The target is a MarR family transcriptional regulator from Eubacterium.

Target sequence: MDDKKKYYEEKAKELLNFNMMAKQSKMSDNLHKMARGEAIMLECLAHSDNGLMPNEIAKSAHVSTARVAAFLKAVEKKGYIQRISLEGDRRKVNIVLTDIGWDAVKDRRERMLKGVVAYLERLGEEDTENLLRILEKTRTIMKENNDMKGKQ

Starting minibinder: SDESERRQEYLRFVVRFGRFRYLARRFRRRLIREGKIENPEAARIFRELERLFERIGKILAKGPANMTEEEWKELRRSFEEAEKLLKKLEQ

The predicted pose of the binder on its target:
Amino acid sequence: MDDKKKYYEEKAKELLNFNMMAKQSKMSDNLHKMARGEAIMLECLAHSDNGLMPNEIAKSAHVSTARVAAFLKAVEKKGYIQRISLEGDRRKVNIVLTDIGWDAVKDRRERMLKGVVAYLERLGEEDTENLLRILEKTRTIMKENNDMKGKQ
Amino acid sequence: SDESERRQEYLRFVVRFGRFRYLARRFRRRLIREGKIENPEAARIFRELERLFERIGKILAKGPANMTEEEWKELRRSFEEAEKLLKKLEQ
Repeated sequence: MDDKKKYYEEKAKELLNFNMMAKQSKMSDNLHKMARGEAIMLECLAHSDNGLMPNEIAKSAHVSTARVAAFLKAVEKKGYIQRISLEGDRRKVNIVLTDIGWDAVKDRRERMLKGVVAYLERLGEEDTENLLRILEKTRTIMKENNDMKGKQ
Repeated sequence: SDESERRQEYLRFVVRFGRFRYLARRFRRRLIREGKIENPEAARIFRELERLFERIGKILAKGPANMTEEEWKELRRSFEEAEKLLKKLEQ
């Protein structure tokens, strides 16, 4: 039997087991879901040149309209967004970040950057360079697979 | 349509207005931390930015359907000037 194939089978099992152990952390899941969802939707707004309608937020963030409605209620209380109705039609309302909303986006980006920096510092320079090299190689492999499927 | 295009341009100005106000506030906080807020040039720039933001806000409050062509031109000029002033503060 091919020793290299057996090697990759064992490493695949280790990788899959690592993911299963990470999924079994239940106690913080709901809080992480809420925080991640709000951050994703705020980022969608931050990248929008014209703001977004609620259904566009749902599409861009891949979340339900009910979740968008809850998000809008929460962030409006915080002063992060404003609603712009251009035709007096309440159905055509664009959601736009306020200056306070931009502060919130920037603060979250800074906290995320600091966390990644701290992780990379613990990983060390050599392993950081190797990680980035491996991620780029993985991205290239994924792109090649998509190109082959797109020929159909 | 021309009306749909003007609506999109208006929305872009609203988004940019929020970002510019955020940048002005962030630059002011930085200058205070660095002890440079009393610089006469910085004070003059913030006064001019406040004047520009008041003008921009009044025009945008009308909505795109109620804005004259002169107001559209003034809005564009005001954003260009505000951007120049913000760039001076960035340095």

All structures and effects on binding described here are computed by a model, not measured.

The first mutant combines p.Leu11Phe, p.Val14Ala and p.Val15Leu in the binder's first helix. In the starting design, the initial reference, Leu11 rests against target Asn50, Ile84, Leu86 and Asn94, Val14 against target Ile84 and Val96, and Val15 against target Asp49, Asn50 and Val96. The mutant is a far poorer predicted binder and cannot be placed reliably on the target. Resizing three neighboring side chains probably spoils their fit.

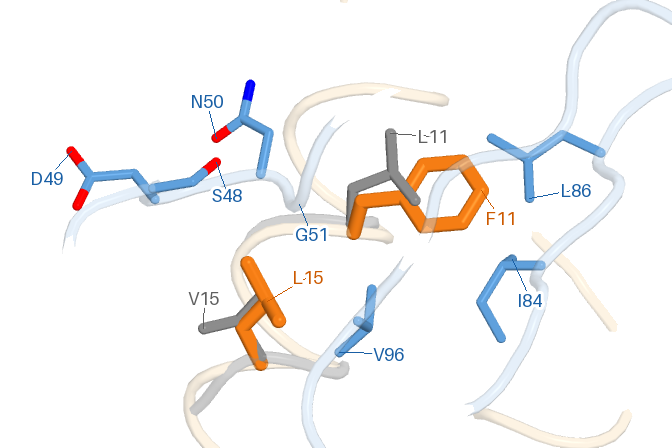
Mutations p.Leu11Phe and p.Val15Leu overlaid on the reference pose near target Asn50, Ile84 and Val96, with old side chains gray, new ones orange and target residues blue. Only one of the repeated predictions is pictured each time, with dashes for its possible hydrogen bonds; some don't hold up in repeat predictions, and the text doesn't count them.

Next, p.Leu11Phe alone replaces the leucine lying between target Asn50 and Leu86. It is expected to hurt badly, again leaving no dependable pose. This mutation suffices for the damage, perhaps because a rigid aromatic ring cannot fit where leucine does.

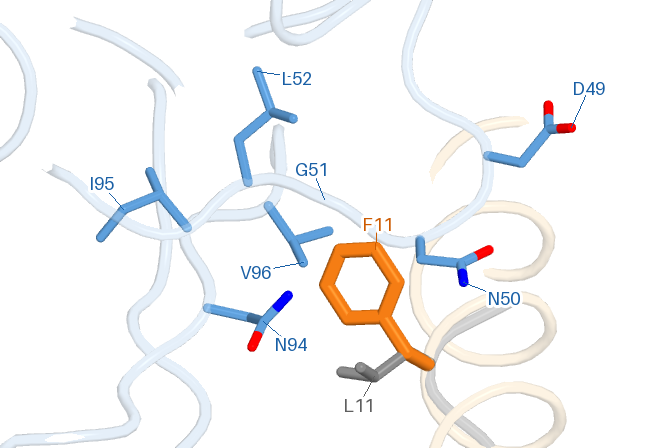
Mutation p.Leu11Phe overlaid on the reference pose near target Asn50, Asn94 and Val96.

Further along the helix, p.Phe20Tyr accompanies p.Tyr22His. Phe20 has no lasting target contact, while Tyr22 lies against Asp99, Trp102, Asp103 and Lys106 on a target helix. The pair is computed to be favorable and becomes the reference. Tyr20 stays out of the interface, while His22 keeps all four neighbors and adds a hydrogen bond to Asp103. Binder Arg21 gains a salt bridge to target Asp99, and binder Arg29 loses one to Asp103. The new hydrogen bond is a plausible cause, though neither mutation is tested alone.

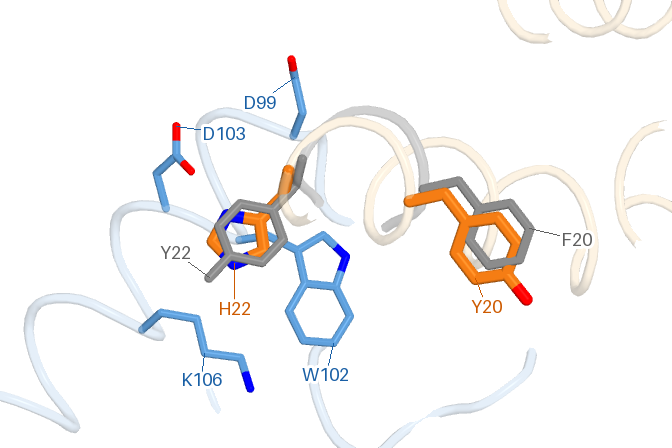
Mutations p.Tyr22His and p.Phe20Tyr with target Asp99, Trp102, Asp103 and Lys106.

The mutations p.Gln8Glu and p.His22Tyr alter two hydrogen-bonding residues: Gln8 bonds to target Asn50, and His22 to target Asp103. Together they are predicted to be very harmful, and the binding mode becomes uncertain. Since the starting design docks with Tyr22, reversion alone seems an incomplete explanation. Glu8 may add an unwelcome negative charge near target Asp49.

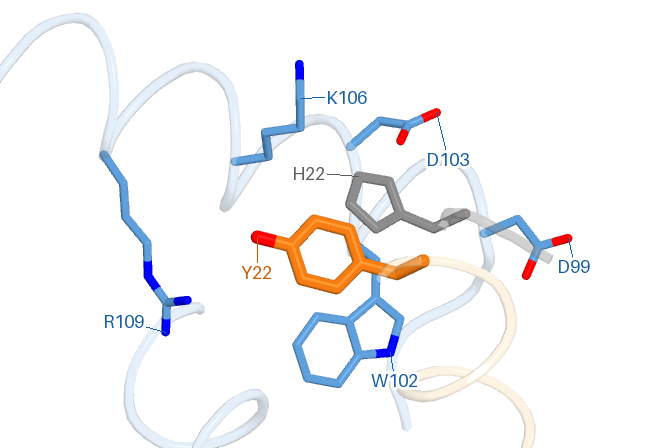
Mutation p.His22Tyr with target Asp99, Trp102, Asp103 and Lys106.

With p.Val14His, a polar ring replaces the valine touching Ile84 and Val96 on the target's strands. This mutant is a better predicted binder and takes over as the reference. His14 retains only the Ile84 contact, so the contacts do not explain the gain.

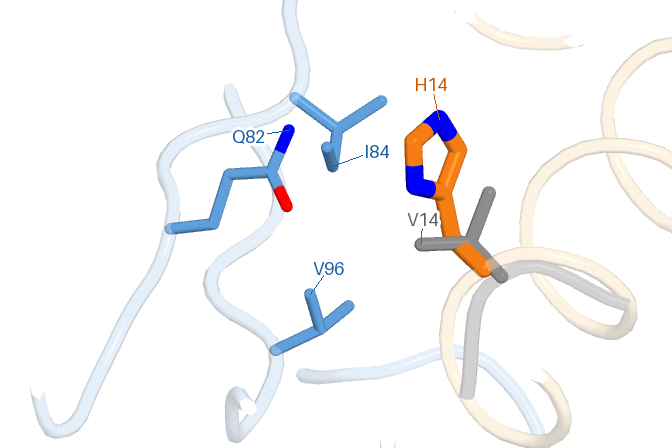
Mutation p.Val14His with target Gln82, Ile84 and Val96.

The next mutant carries p.Tyr10Ile, p.Leu11Lys and p.Lys62Ser. Tyr10 and Leu11 both cover target Ile84 and Leu86, whereas Lys62, in the binder's second helix, only grazes target Glu87. The set is computed to be strongly unfavorable, with no trustworthy pose. Putting a charge against hydrophobic residues is a likely cost, and removing the tyrosine ring may add to it.

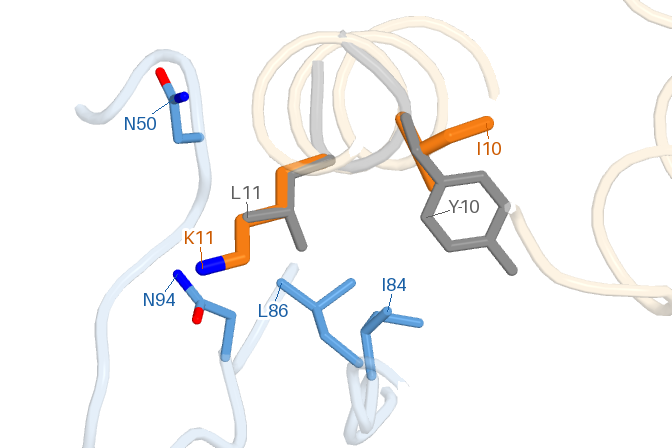
Mutations p.Leu11Lys and p.Tyr10Ile overlaid on the reference pose near target Ile84 and Leu86.

Three polar contacts are involved in p.Arg21His, p.Arg25Tyr and p.Asn66Ile. Arg21 forms a salt bridge with target Asp99, Arg25 with both Asp99 and Asp103, and Asn66, in a binder loop, hydrogen-bonds to target Glu87. The combination is expected to hurt greatly, and the model finds no convincing placement. Removing two positive charges from an acidic patch could account for this, although the individual effects cannot be separated.

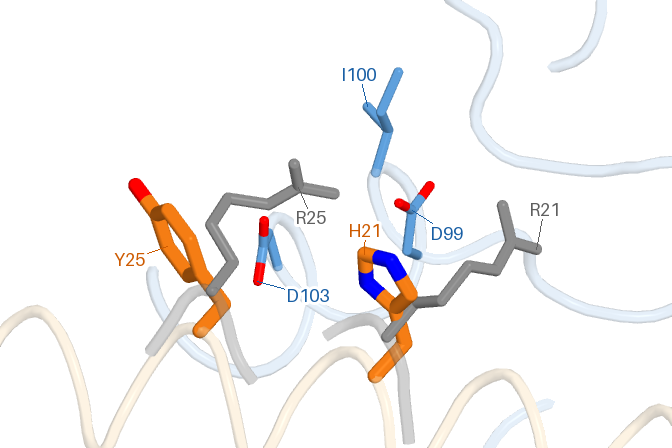
Mutations p.Arg25Tyr and p.Arg21His with target Asp99, Ile100 and Asp103.

In p.Leu11Ile with p.Asn66Asp, the leucine contacting target Asn50, Ile84, Leu86 and Asn94 changes along with the asparagine bonded to target Glu87. The result is a poorer predicted binder. Ile11 no longer reaches Ile84, and Asp66 has no stable partner. Binder Arg12 replaces Gln8 in bonding to Asn50, binder Val15 loses touch with Asn50, and binder Glu3 comes close to the like-charged Glu87. Isoleucine's earlier branching may disturb the packing, while Glu87 may repel the aspartate.

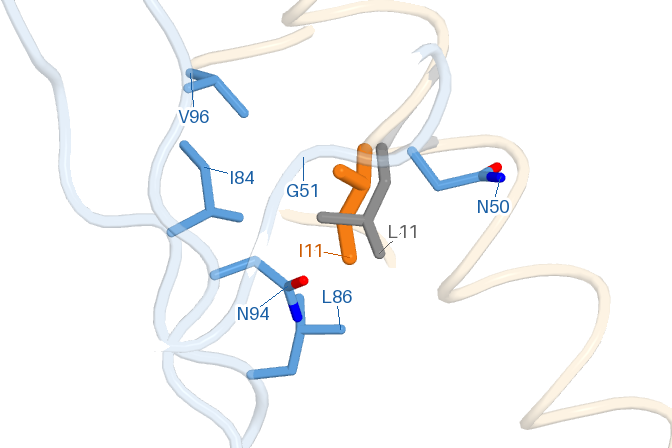
Mutation p.Leu11Ile with target Asn50, Ile84, Leu86 and Asn94.

On its own, p.Arg21Lys changes the side chain that leans on target Asp99 and forms a salt bridge with it. It is predicted to be harmless but no improvement, so the reference keeps Arg21. Lys21 still touches Asp99 without the bridge, which suggests that this particular ion pair is dispensable, at least while the positive charge remains.

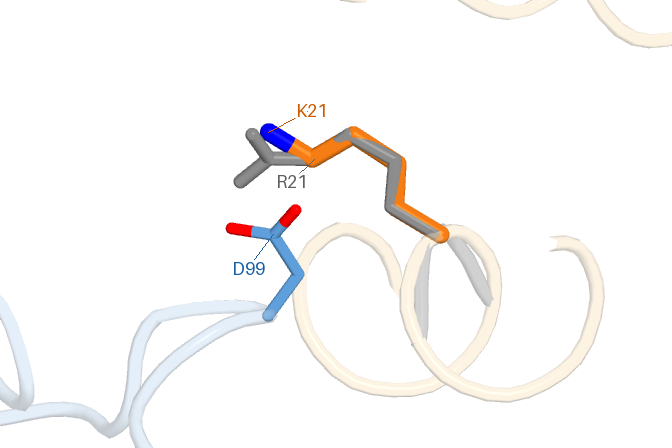
Mutation p.Arg21Lys with target Asp99.

Another mutant brings together p.Arg7Lys, p.Arg26Val and p.Pro64Val. Arg7 and the loop residue Pro64 both touch target Leu86, and Arg26 forms a salt bridge with target Glu110. These mutations are expected to help, and all three enter the reference. Lys7 keeps Leu86 and makes a salt bridge to target Glu87, Val26 trades the Glu110 bridge for packing against target Lys106, and Val64 stays on Leu86. Either the new ion pair or the removal of a positive charge near Lys106 might contribute, but no mutation can take sole credit.

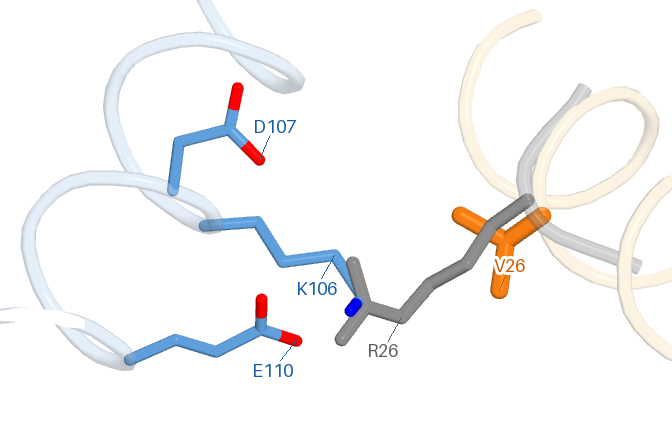
Mutation p.Arg26Val with target Lys106, Asp107 and Glu110.

The pair p.Phe27Asn and p.Met67Ile changes a first-helix residue and a loop residue, neither in regular contact with the target. It is computed to be neutral and is not carried forward. Both replacements also stay clear of the target, which probably explains the indifference, although binder Arg25 loses some packing against target Asp103.

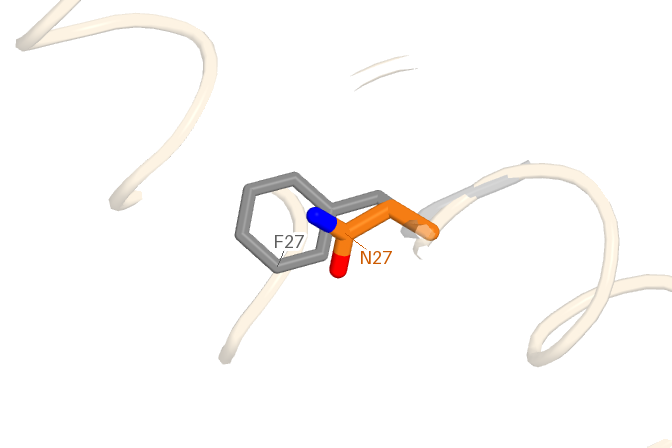
Mutation p.Phe27Asn, with no target residue close enough to be drawn.

Near the binder's amino terminus come p.Lys7Leu, p.Leu11Ala and p.Arg12Gln. Lys7 contacts target Leu86 and Glu87, Leu11 nestles beside Leu86, and Arg12 just brushes target Asp49 and Asn50. This is a much poorer predicted binder, without a well-defined pose. Alanine presumably leaves a gap where leucine sat, and Leu7 cannot form a salt bridge.

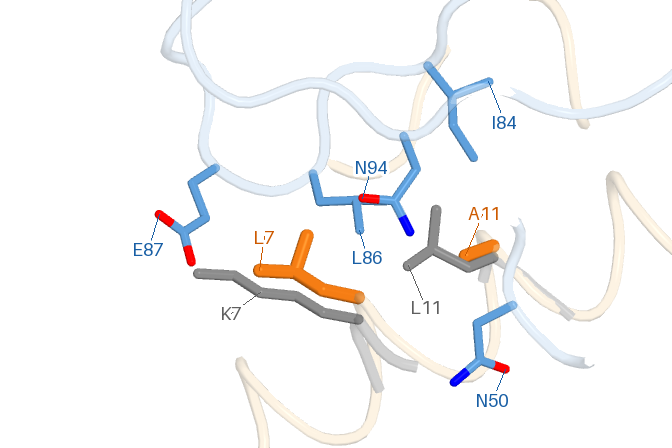
Mutations p.Leu11Ala and p.Lys7Leu overlaid on the reference pose near target Ile84, Leu86 and Glu87.

The mutations p.Lys7Arg, p.His14Gln and p.His22Tyr span the interface. Lys7 pairs with target Glu87, His14 touches target Ile84, and His22 hydrogen-bonds to target Asp103. The trio is predicted to be highly harmful. Arg7 preserves the salt bridge and Gln14 the Ile84 contact, while Tyr22 keeps the same neighbors but lacks the hydrogen bond. Binder Arg25 loses packing on Asp103 and bonds to the backbone of target Asp99. The missing histidine bond may matter, though such modest contact changes do not fully explain so large a drop.

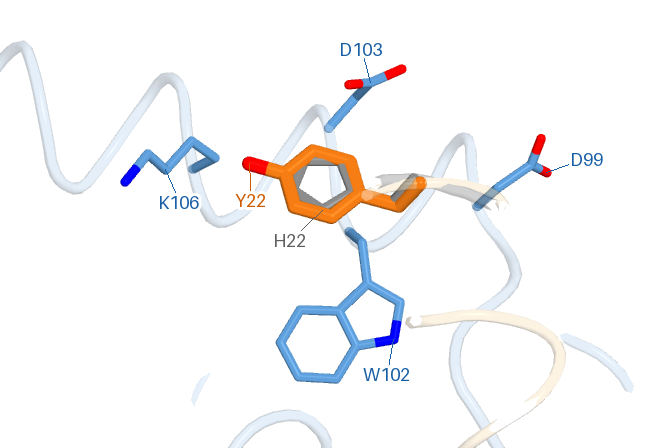
Mutation p.His22Tyr with target Asp99, Trp102, Asp103 and Lys106.

With p.Lys7Asn and p.His22Lys, the residues paired with target Glu87 and Asp103 are both replaced. The effect is computed to be very unfavorable. Asn7 holds on to target Leu86 but makes no salt bridge. Lys22 still touches target Asp99, Trp102 and Asp103, but loses the hydrogen bond and the contact with target Lys106. Binder Arg25 shifts as in the previous mutant, and binder Val15 leaves target Asp49. Losing polar links at both ends is a likely cause, and a positive charge at position 22 appears unable to stand in for histidine.

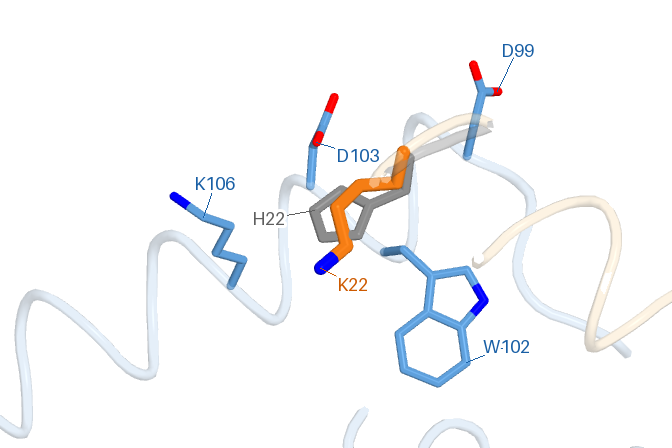
Mutation p.His22Lys with target Asp99, Trp102, Asp103 and Lys106.

A further mutant joins p.Leu11Pro to p.Arg21Val, changing the leucine against target Ile84 and Leu86 and the arginine bridging to target Asp99. It is expected to hurt severely, and its position on the target is unresolved. Proline lacks the backbone hydrogen that a helix needs and probably distorts this one, while valine removes a charge facing the acidic patch.

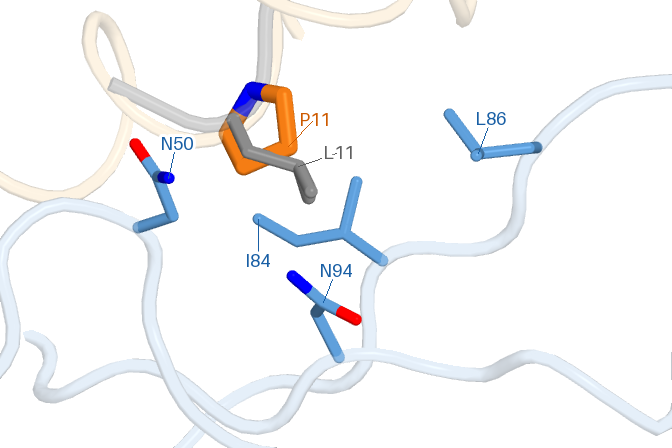
Mutation p.Leu11Pro with target Asn50, Ile84, Leu86 and Asn94.

The set p.Leu11Phe, p.Arg21Gln and p.His22Phe alters the leucine on the target's strands and the residues paired with target Asp99 and Asp103. It gives a far poorer predicted binder with no reliable docking. Phe11 is already damaging alone in the starting design, so little can be concluded about the other mutations, although the Phe22 side chain cannot supply histidine's hydrogen bond.

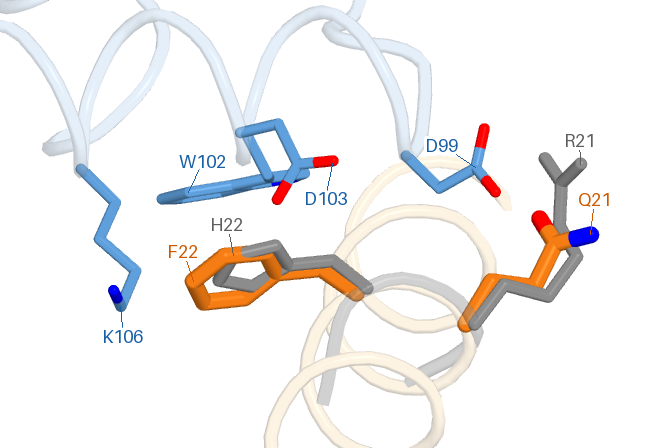
Mutations p.His22Phe and p.Arg21Gln with target Asp99, Trp102, Asp103 and Lys106.

The best design overall is the reference carrying p.Arg7Lys, p.Val14His, p.Phe20Tyr, p.Tyr22His, p.Arg26Val and p.Pro64Val. It is a far better predicted binder than the starting design, and its interface is modelled with confidence.

Final sequence: SDESERKQEYLRFHVRFGRYRHLARVFRRRLIREGKIENPEAARIFRELERLFERIGKILAKGVANMTEEEWKELRRSFEEAEKLLKKLEQ

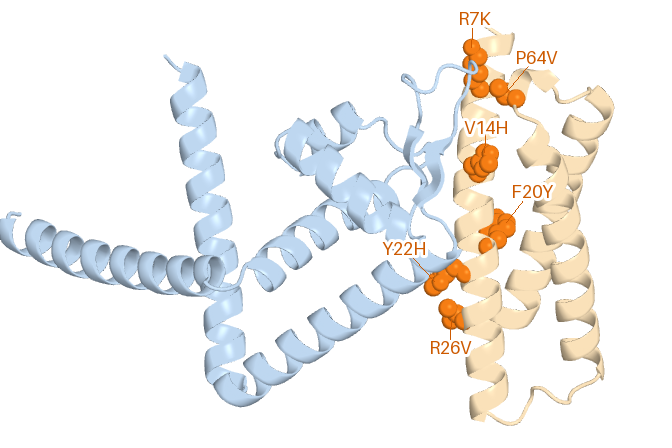
The whole final complex, with the target pale blue, the binder pale orange and side chains that differ from the start as orange spheres.

The predictions favor a binder that lays one helix across two target patches. On the strands and loops around target Asn50, Ile84, Leu86 and Val96, they favor leucine at binder position 11, since every mutant replacing it fares worse. Around it, the best design packs with Tyr10, His14, Val15 and Val64, with histidine preferred to valine at 14. Binder Lys7 supplies a positive charge for target Glu87, and binder Gln8 a neutral hydrogen-bonding partner for target Asn50.

On the target helix, the predictions favor histidine at binder position 22, a compact ring that both packs against Trp102 and bonds to Asp103. Positive side chains at binder positions 21 and 25 complement target Asp99 and Asp103, with lysine acceptable at 21. Binder Arg19 and Val26 add packing against target Trp102 and Lys106, respectively.

The clearest thing to avoid is changing Leu11, particularly to phenylalanine. On evidence from combined mutations only, the predictions also disfavor replacing His22, stripping the positive charges at 7, 21 and 25, and introducing acidic residues near target Asp49 or Glu87.